User: What is the target?

Reply: It is a WxcM-like domain-containing protein from Larkinella, possibly a single domain of it. The site consists of strands and neighbouring loops, with exposed backbone and hydrophobic patches bordered by polar residues.

User: Here is the target sequence: MAQLLYLDTFSSDSGNLTVIEKVLPGSIKRVFYIDEAEENRWVGRRYPKAWHAILCLNGQCRIGIQGSGTDNFFWLDDPKKCLLLEPEVWHRIDELTSGAFLLVISNEYDDPVEFDGATA

The starting design, a 93-residue minibinder, is: IKEIDVENEDDDDELTIYVLQPKTSNGKPEFILGLAIRKGKKPKFILLKIIKTNNRFDSKVVNFKIEDYSKKPDDEEYEDYIRALAEKELKKN

Here is the predicted structure of the unmutated complex.
């Protein structure tokens, strides 16, 4: 299941503070970032054990979700939007705008299963 | 894809990530990621300055002295602490 969450964001004269906590079950074990210079979008993939949370901290991105008879996508166009992905959820990065920066966190160390044909 | 080494190997630890994005832009995106590990462990903070150079973002660990939180800080204390560190780091540029 894929689920859009809205995180706490606090504004002040110095800027916006976004707080990322308690979005994954268990502990955060891996933290990644992806930028616009990534020529490779995440090809369609699923993780057998890992939960993932994806945020777009600069620019915008679209995440495509493919599951049991349902296709949809989510635009991450605000740093407070957090896409939560359960294990086995098939997902891909469809679009990245100029200046995009994605933060990806997960609660497991497992490797993805990549499905080339599922990106169609 | 770049992985940040968080060194979080305890299943009971909770990691909080703080993203500070300043209001003032000088033509390139810069922001701070603060990683705070809490709950049953000595507090650990990792502060990263995220800088866009050309078509890439790079992270640089901010050298700072971890202040002693001998009692469990609440969320507001962490937020103020991370904000103050991030503001100090941004002023170095």
């Amino acid at each position: 299941m894929a689920q859009l969450l809205y995180l706490d964001t606090f504004s002040s004269d110095s800027g916006n503070l976004t707080v990322i906590e308690k979005v994954l079950p268990g502990s955060i074990k891996r933290v990644f970032y992806i930028d616009e210079a990534e020529e490779n979008r995440w090809v369609g993939r699923r993780y057998p054990k890992a939960w993932h949370a994806i945020l777009c901290l600069n620019g915008q991105c679209r995440i495509g979700i493919q599951g049991s008879g349902t296709d949809n996508f989510f635009w991450l166009d605000d740093p407070k939007k957090c896409l939560l992905l359960e294990p086995e959820v098939w997902h891909r990065i469809d679009e990245l705008t100029s200046g995009a920066f994605l933060l990806v966190i997960s609660n497991e160390y497992d490797d993805p299963v990549e499905f080339d044909g599922a990106t169609a | 894809i770049k992985e940040i080494d968080v060194e979080n190997e305890d299943d009971d630890d909770e990691l909080t990530i703080y993203v500070l994005q300043p209001k003032t832009s000088n033509g390139k995106p810069e922001f701070i990621l603060g990683l705070a590990i809490r709950k049953g462990k000595k507090p650990k903070f990792i502060l990263l300055k995220i800088i866009k150079t050309n078509n890439r973002f790079d992270s640089k660990v901010v050298n700072f002295k971890i202040e002693d939180y001998s009692k469990k800080p609440d969320d507001e204390e962490y937020e103020d602490y991370i904000r103050a560190l991030a503001e100090k780091e941004l002023k170095k540029n």

What does I32→Y + D75→R do to this binder?

Reply: Predicted affinity is higher, so this variant becomes the reference, the design that further changes are made on and compared with. All structures and binding effects here are computed, not measured.

Binder D75 has no lasting target contact, whereas R75 forms a salt bridge with target D8 and lies against F10 and V19. Binder position 32 stays off the interface, so arginine's charge and reach are the likelier cause.

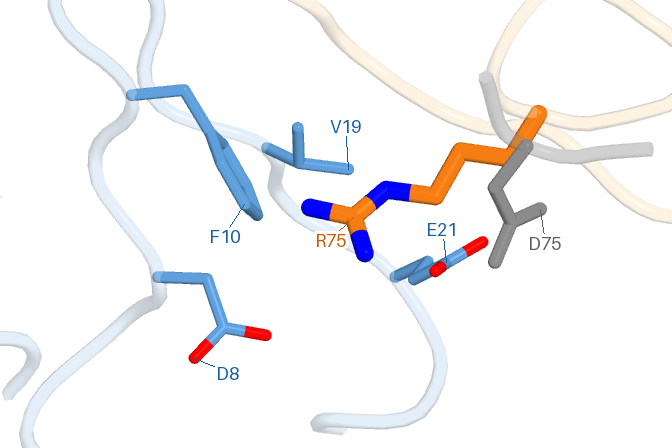
D75→R beside target D8, F10, V19 and E21, with the old side chain gray, the new one orange and target residues blue. These views use one predicted model apiece and draw its polar contacts as dashes; the description keeps to bonds found in a majority of the models.

User: What about L20→F + F31→I + F57→Y?

Reply: The modelled interaction gets stronger, and all three changes are kept. Binder F20 extends leucine's contact with target L17 to S14, G15 and N16. Binder Y57 hydrogen-bonds to target N58 and the G99 backbone, plausibly through its added hydroxyl. Binder I31 meets target L57 and F101, as phenylalanine does. The credit cannot be divided among them.

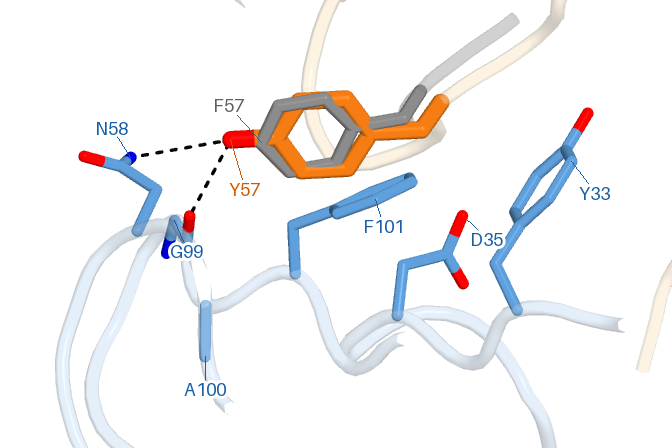
F57→Y with target D35, N58, G99 and F101.

User: And L15→V + Y57→I + S70→A?

Reply: Predicted binding is reduced, so the reference stands. Binder I57 still touches target D35 and F101 but loses tyrosine's hydrogen bonds. That seems the likeliest cost, since binder V15 retains contact with target I28 and position 70 is outside the interface.

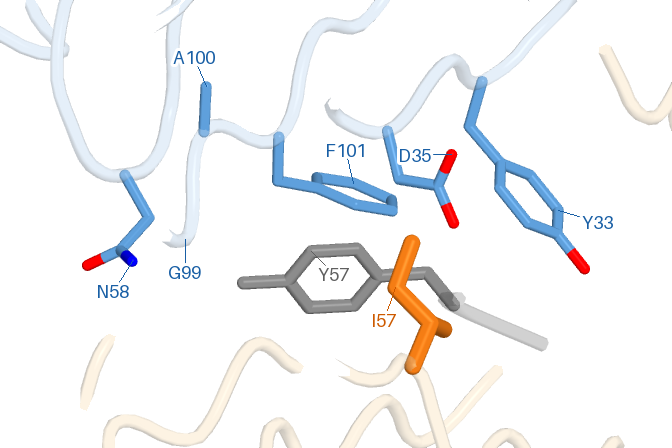
Y57→I with target D35, N58, G99 and F101.

User: How does I1→S + E79→I fare?

Reply: It is favored by the calculation and becomes the reference. Binder S1 gives up packing against target I34 and E38, but keeps the F32 contact and a backbone hydrogen bond to E38. Binder I79 reaches target F10 as well as L17. A hydrophobic side chain probably suits that patch better than glutamate, though either change could contribute.

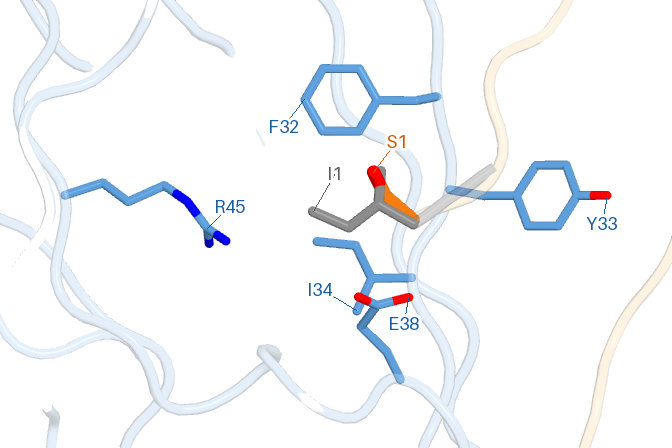
I1→S near target F32, I34 and E38.

User: What happens with N55→L + D58→E + I79→L?

Reply: Predicted affinity is lower, and the variant is dropped. Binder L55 still meets target E36, binder E58 only grazes target Y33, and binder L79 still covers target F10 and L17. Other contacts shift in both directions, leaving no clear explanation.

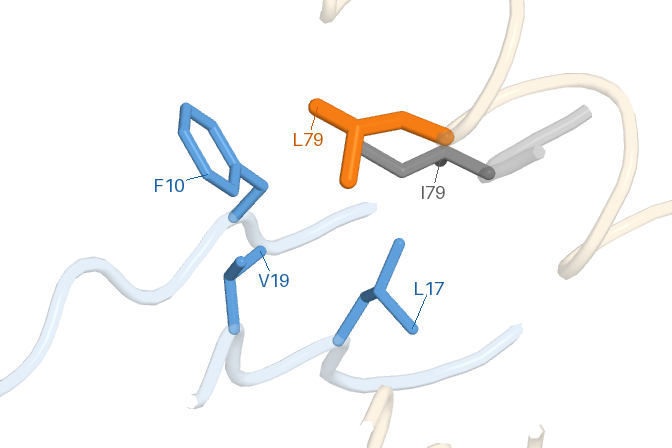
I79→L against target F10, L17 and V19.

User: And V6→L + L33→Y?

Reply: The modelled interaction gets much weaker, so neither is kept. Binder L6 adds target K29 and R30 to its V31 neighbour. Binder Y33 loses leucine's faint contact with target L57 and L103, while binder I31 comes away from target L57 and F101. The larger side chains may disturb the fit.

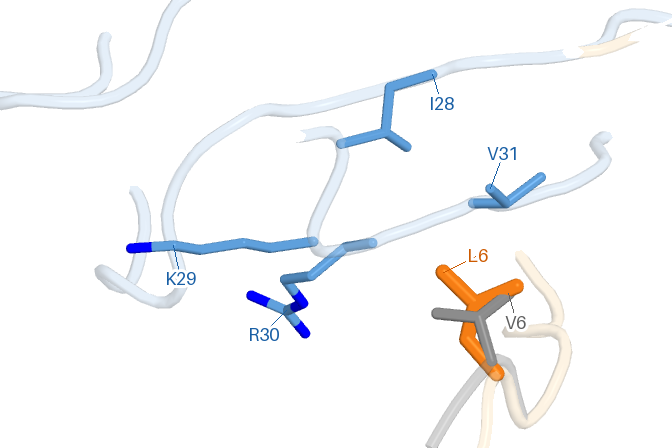
V6→L beside target K29, R30 and V31.

User: What does I31→A do alone?

Reply: Predicted binding is improved, and A31 joins the reference. Alanine gives up isoleucine's packing against target L57 and F101, so local contacts do not explain the gain. Elsewhere, binder N55 gains hydrogen bonds to target E36 and S98, perhaps because the smaller residue lets that loop settle.

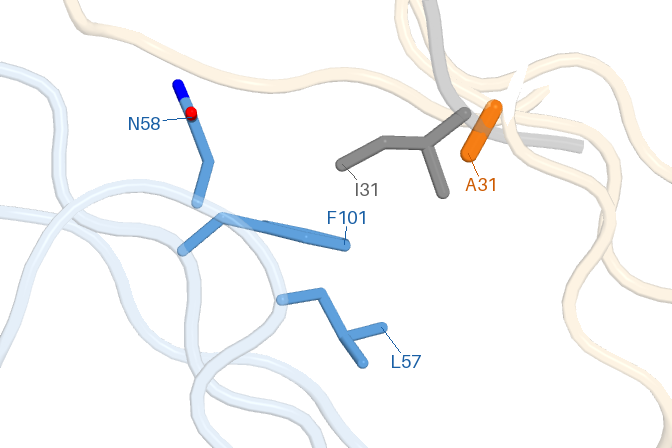
I31→A near target L57, N58 and F101.

User: What about R83→F?

Reply: Predicted affinity is far lower, and arginine stays. On the binder's helix, R83 only brushes target F10, S12 and L17, while phenylalanine presses against these and S11. Binder F20 loses its contact with target L17, suggesting that the new ring competes for the same space.

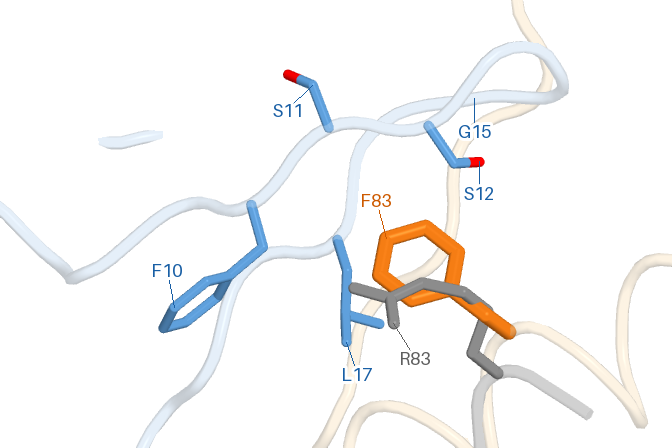
R83→F with target F10, S11, S12 and L17.

User: And E3→D?

Reply: It is computed to be unfavorable and is not kept. Binder D3 preserves the salt bridge to target R30 but no longer rests on F32. Glutamate's extra methylene probably helps it serve both partners.

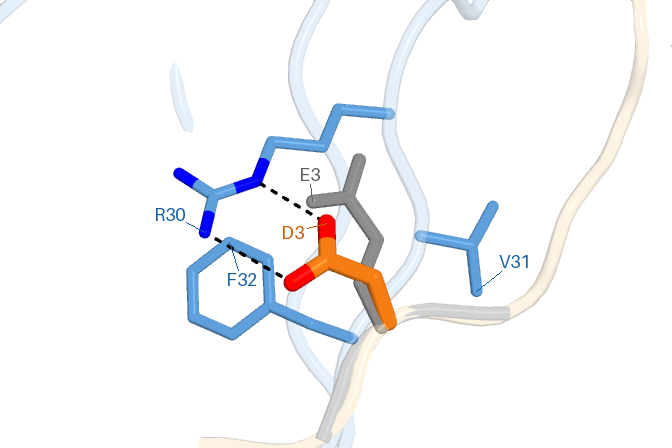
E3→D beside target R30, V31 and F32.

User: How does E3→D + Y57→I compare with the reference?

Reply: Predicted binding is greatly reduced, so the reference holds. Binder D3 again leaves target F32, and binder I57 loses the hydrogen bonds to target D35, N58 and G99. The drop exceeds that of E3→D alone, which supports a role for tyrosine.

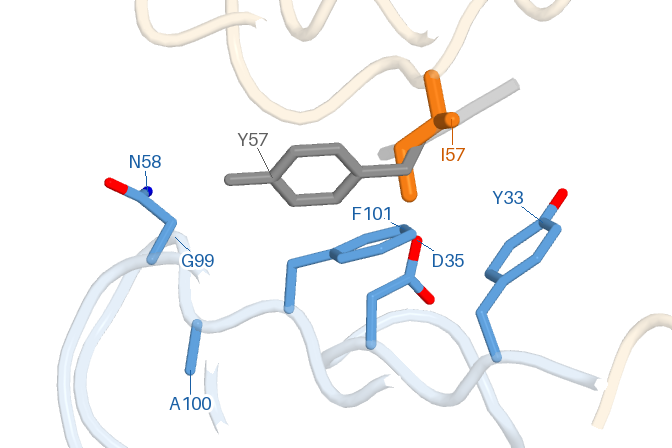
Y57→I among target Y33, D35, N58, G99 and F101.

User: What about S1→K + I50→M?

Reply: The pair is strongly disfavored by the calculation and set aside. Binder K1 stays on target F32 but loses the backbone hydrogen bond to E38. Binder M50 reaches target Y33 as well as F101, while binder S59 stops packing against that tyrosine. Either disturbance could be responsible.

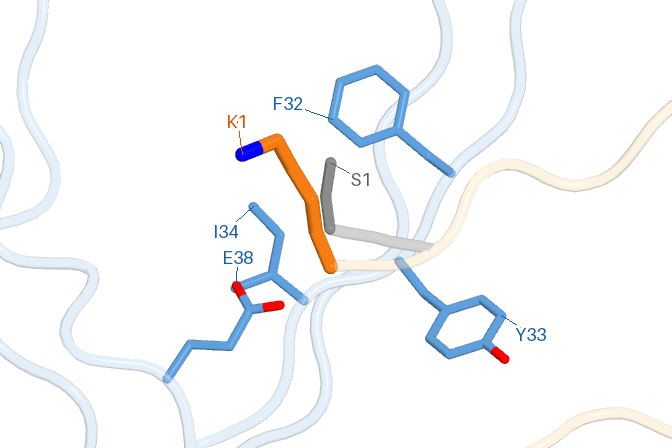
S1→K near target F32, I34 and E38.

User: And D10→T + Q21→V?

Reply: Predicted affinity is much lower, and neither is carried forward. Binder V21 keeps its backbone pairing with target N16, but loses glutamine's hydrogen bond to the target L57 backbone and its contact with P79. Valine is short and has no side-chain donor, making it the likelier cause, since binder position 10 makes no stable contact.

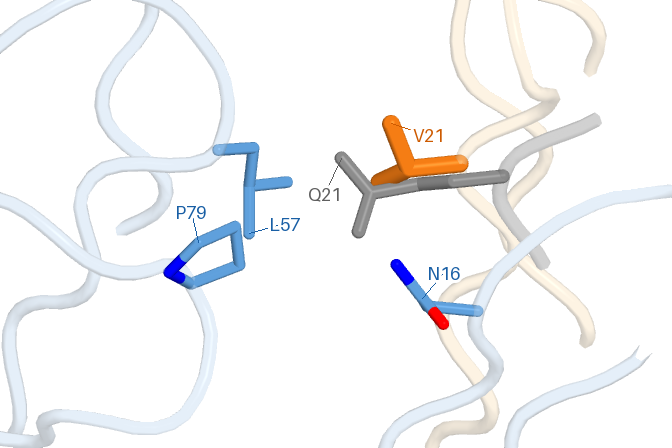
Q21→V with target N16, L57 and P79.

User: What does Q21→V + R83→F give?

Reply: The modelled interaction gets far weaker, leaving the reference in place. Binder V21 again loses target L57 and P79, and binder F83 settles on target L17 as binder F20 leaves it. R83→F is already very costly alone, so valine's share is unclear.

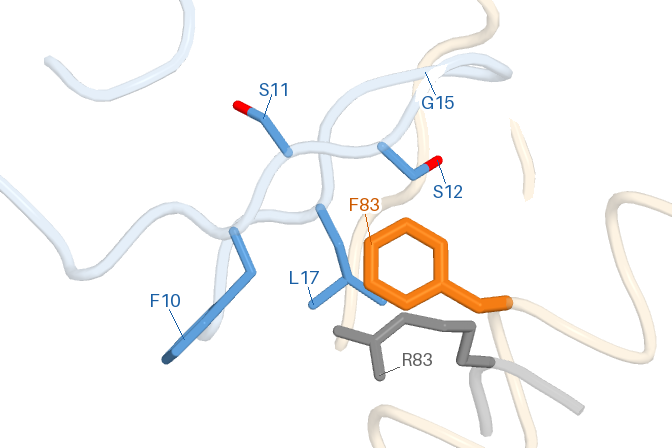
R83→F beside target F10, S12 and L17.

User: And T16→V + Q21→V + R83→F?

Reply: This is computed to be highly unfavorable and is discarded. Binder V16 sits against target E21, which threonine only skims. That evidently cannot offset the other changes, with binder V21 still missing target L57 and P79, and binder F83 again pressing on target F10 and L17.

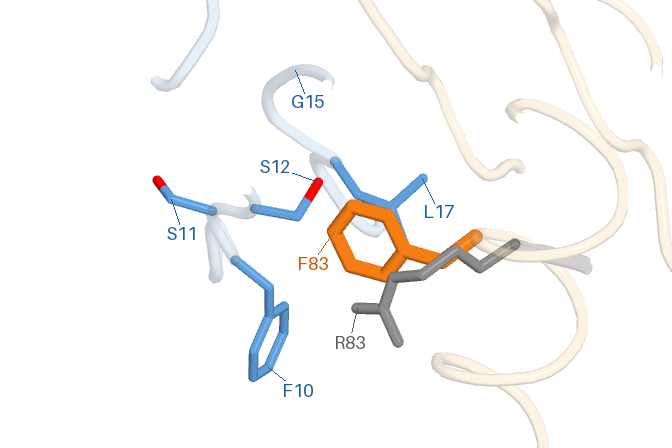
R83→F near target F10, S11, S12 and L17.

User: How about D5→Y + D10→T?

Reply: Predicted binding is reduced, so the reference is retained. Unlike aspartate, binder Y5 touches target K29 and V31 and pairs with the V31 backbone, while binder T10 stays unengaged. However, binder V6 shifts from target V31 to Y109, and binder S59 loses its hydrogen bonds to target Y33. The rearrangement may cost more than it adds.

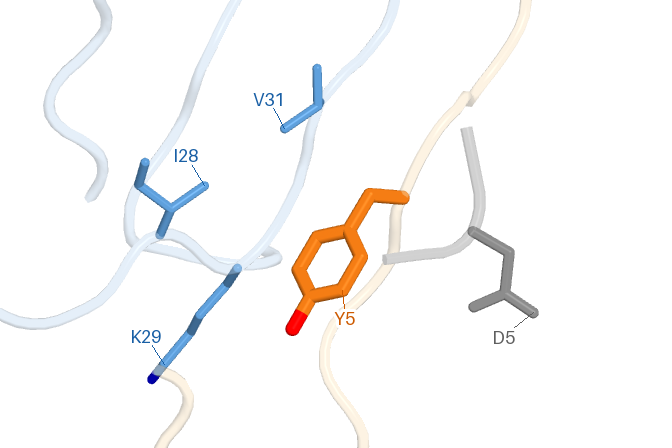
D5→Y with target I28, K29 and V31.

User: What happens with E3→D + K52→D + R83→F?

Reply: The calculation strongly disfavors it, and nothing is kept. Binder D3 holds both target R30 and F32 here, binder D52 loses lysine's marginal contact with target N58 and G99, and binder F83 spreads over the target patch around F10 and L17. R83→F alone could account for a large drop.

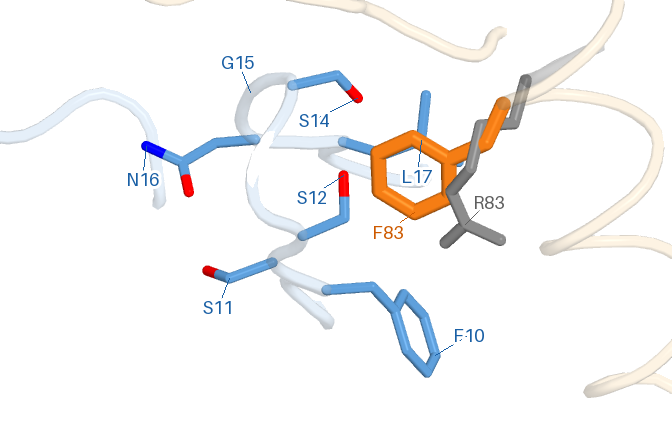
R83→F among target F10, S11, S12, N16 and L17.

User: And E3→D + K52→D?

Reply: Predicted affinity is far lower, so the reference stays. Binder D3 keeps target R30 but loses F32. Since E3→D alone costs less, K52→D appears to add a penalty, although either residue hardly reaches target N58 and G99. Repulsion from the target's acidic D35 and E36 is one possibility, and binder N55 does lose its hydrogen bond to target E36.

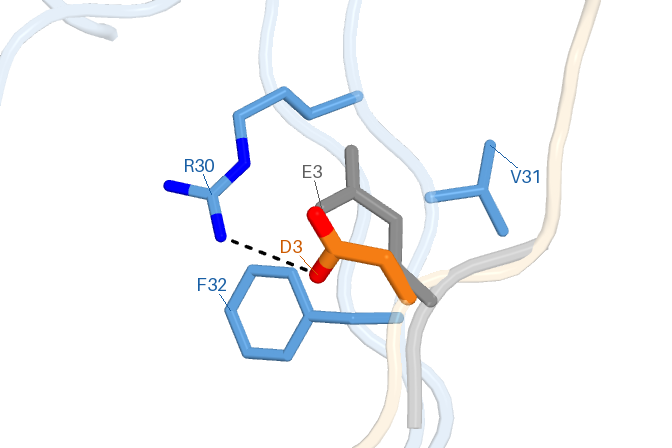
E3→D next to target R30, V31 and F32.

User: Which design comes out best overall?

Reply: It is the one carrying I1→S + L20→F + F31→A + I32→Y + F57→Y + D75→R + E79→I. Its predicted affinity is far higher than the starting design's, and its interface is modelled with confidence.

Its sequence is: SKEIDVENEDDDDELTIYVFQPKTSNGKPEAYLGLAIRKGKKPKFILLKIIKTNNRYDSKVVNFKIEDYSKKPDREEYIDYIRALAEKELKKN

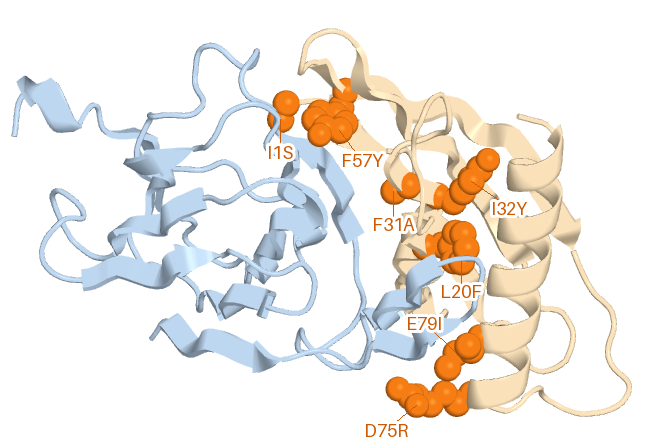
The final complex, with the target pale blue, the binder pale orange and side chains that differ from the start as orange spheres.

User: What does this target want from a binder?

Reply: The predictions favor backbone pairing along two target strands: binder K2 and I4 with target Y33 and V31, and binder I17, V19 and Q21 with target I20, T18 and N16.

Among binder side chains, the clearest preferences are a long acid at 3 for target R30 and F32, a small residue at 31, and a hydrogen-bonding aromatic at 57 for target N58, G99 and F101. Grouped changes also suggest an aromatic at binder 20, glutamine at 21, arginine at 75 facing target D8 and E21, and isoleucine at binder 79 over target F10 and L17.

The calculation disfavors phenylalanine at binder 83, aspartate at 3 or 52, and variants with isoleucine at 57 or valine at 21. Added bulk that displaces existing contacts tends to lower predicted affinity, even when the new side chain touches more of the target.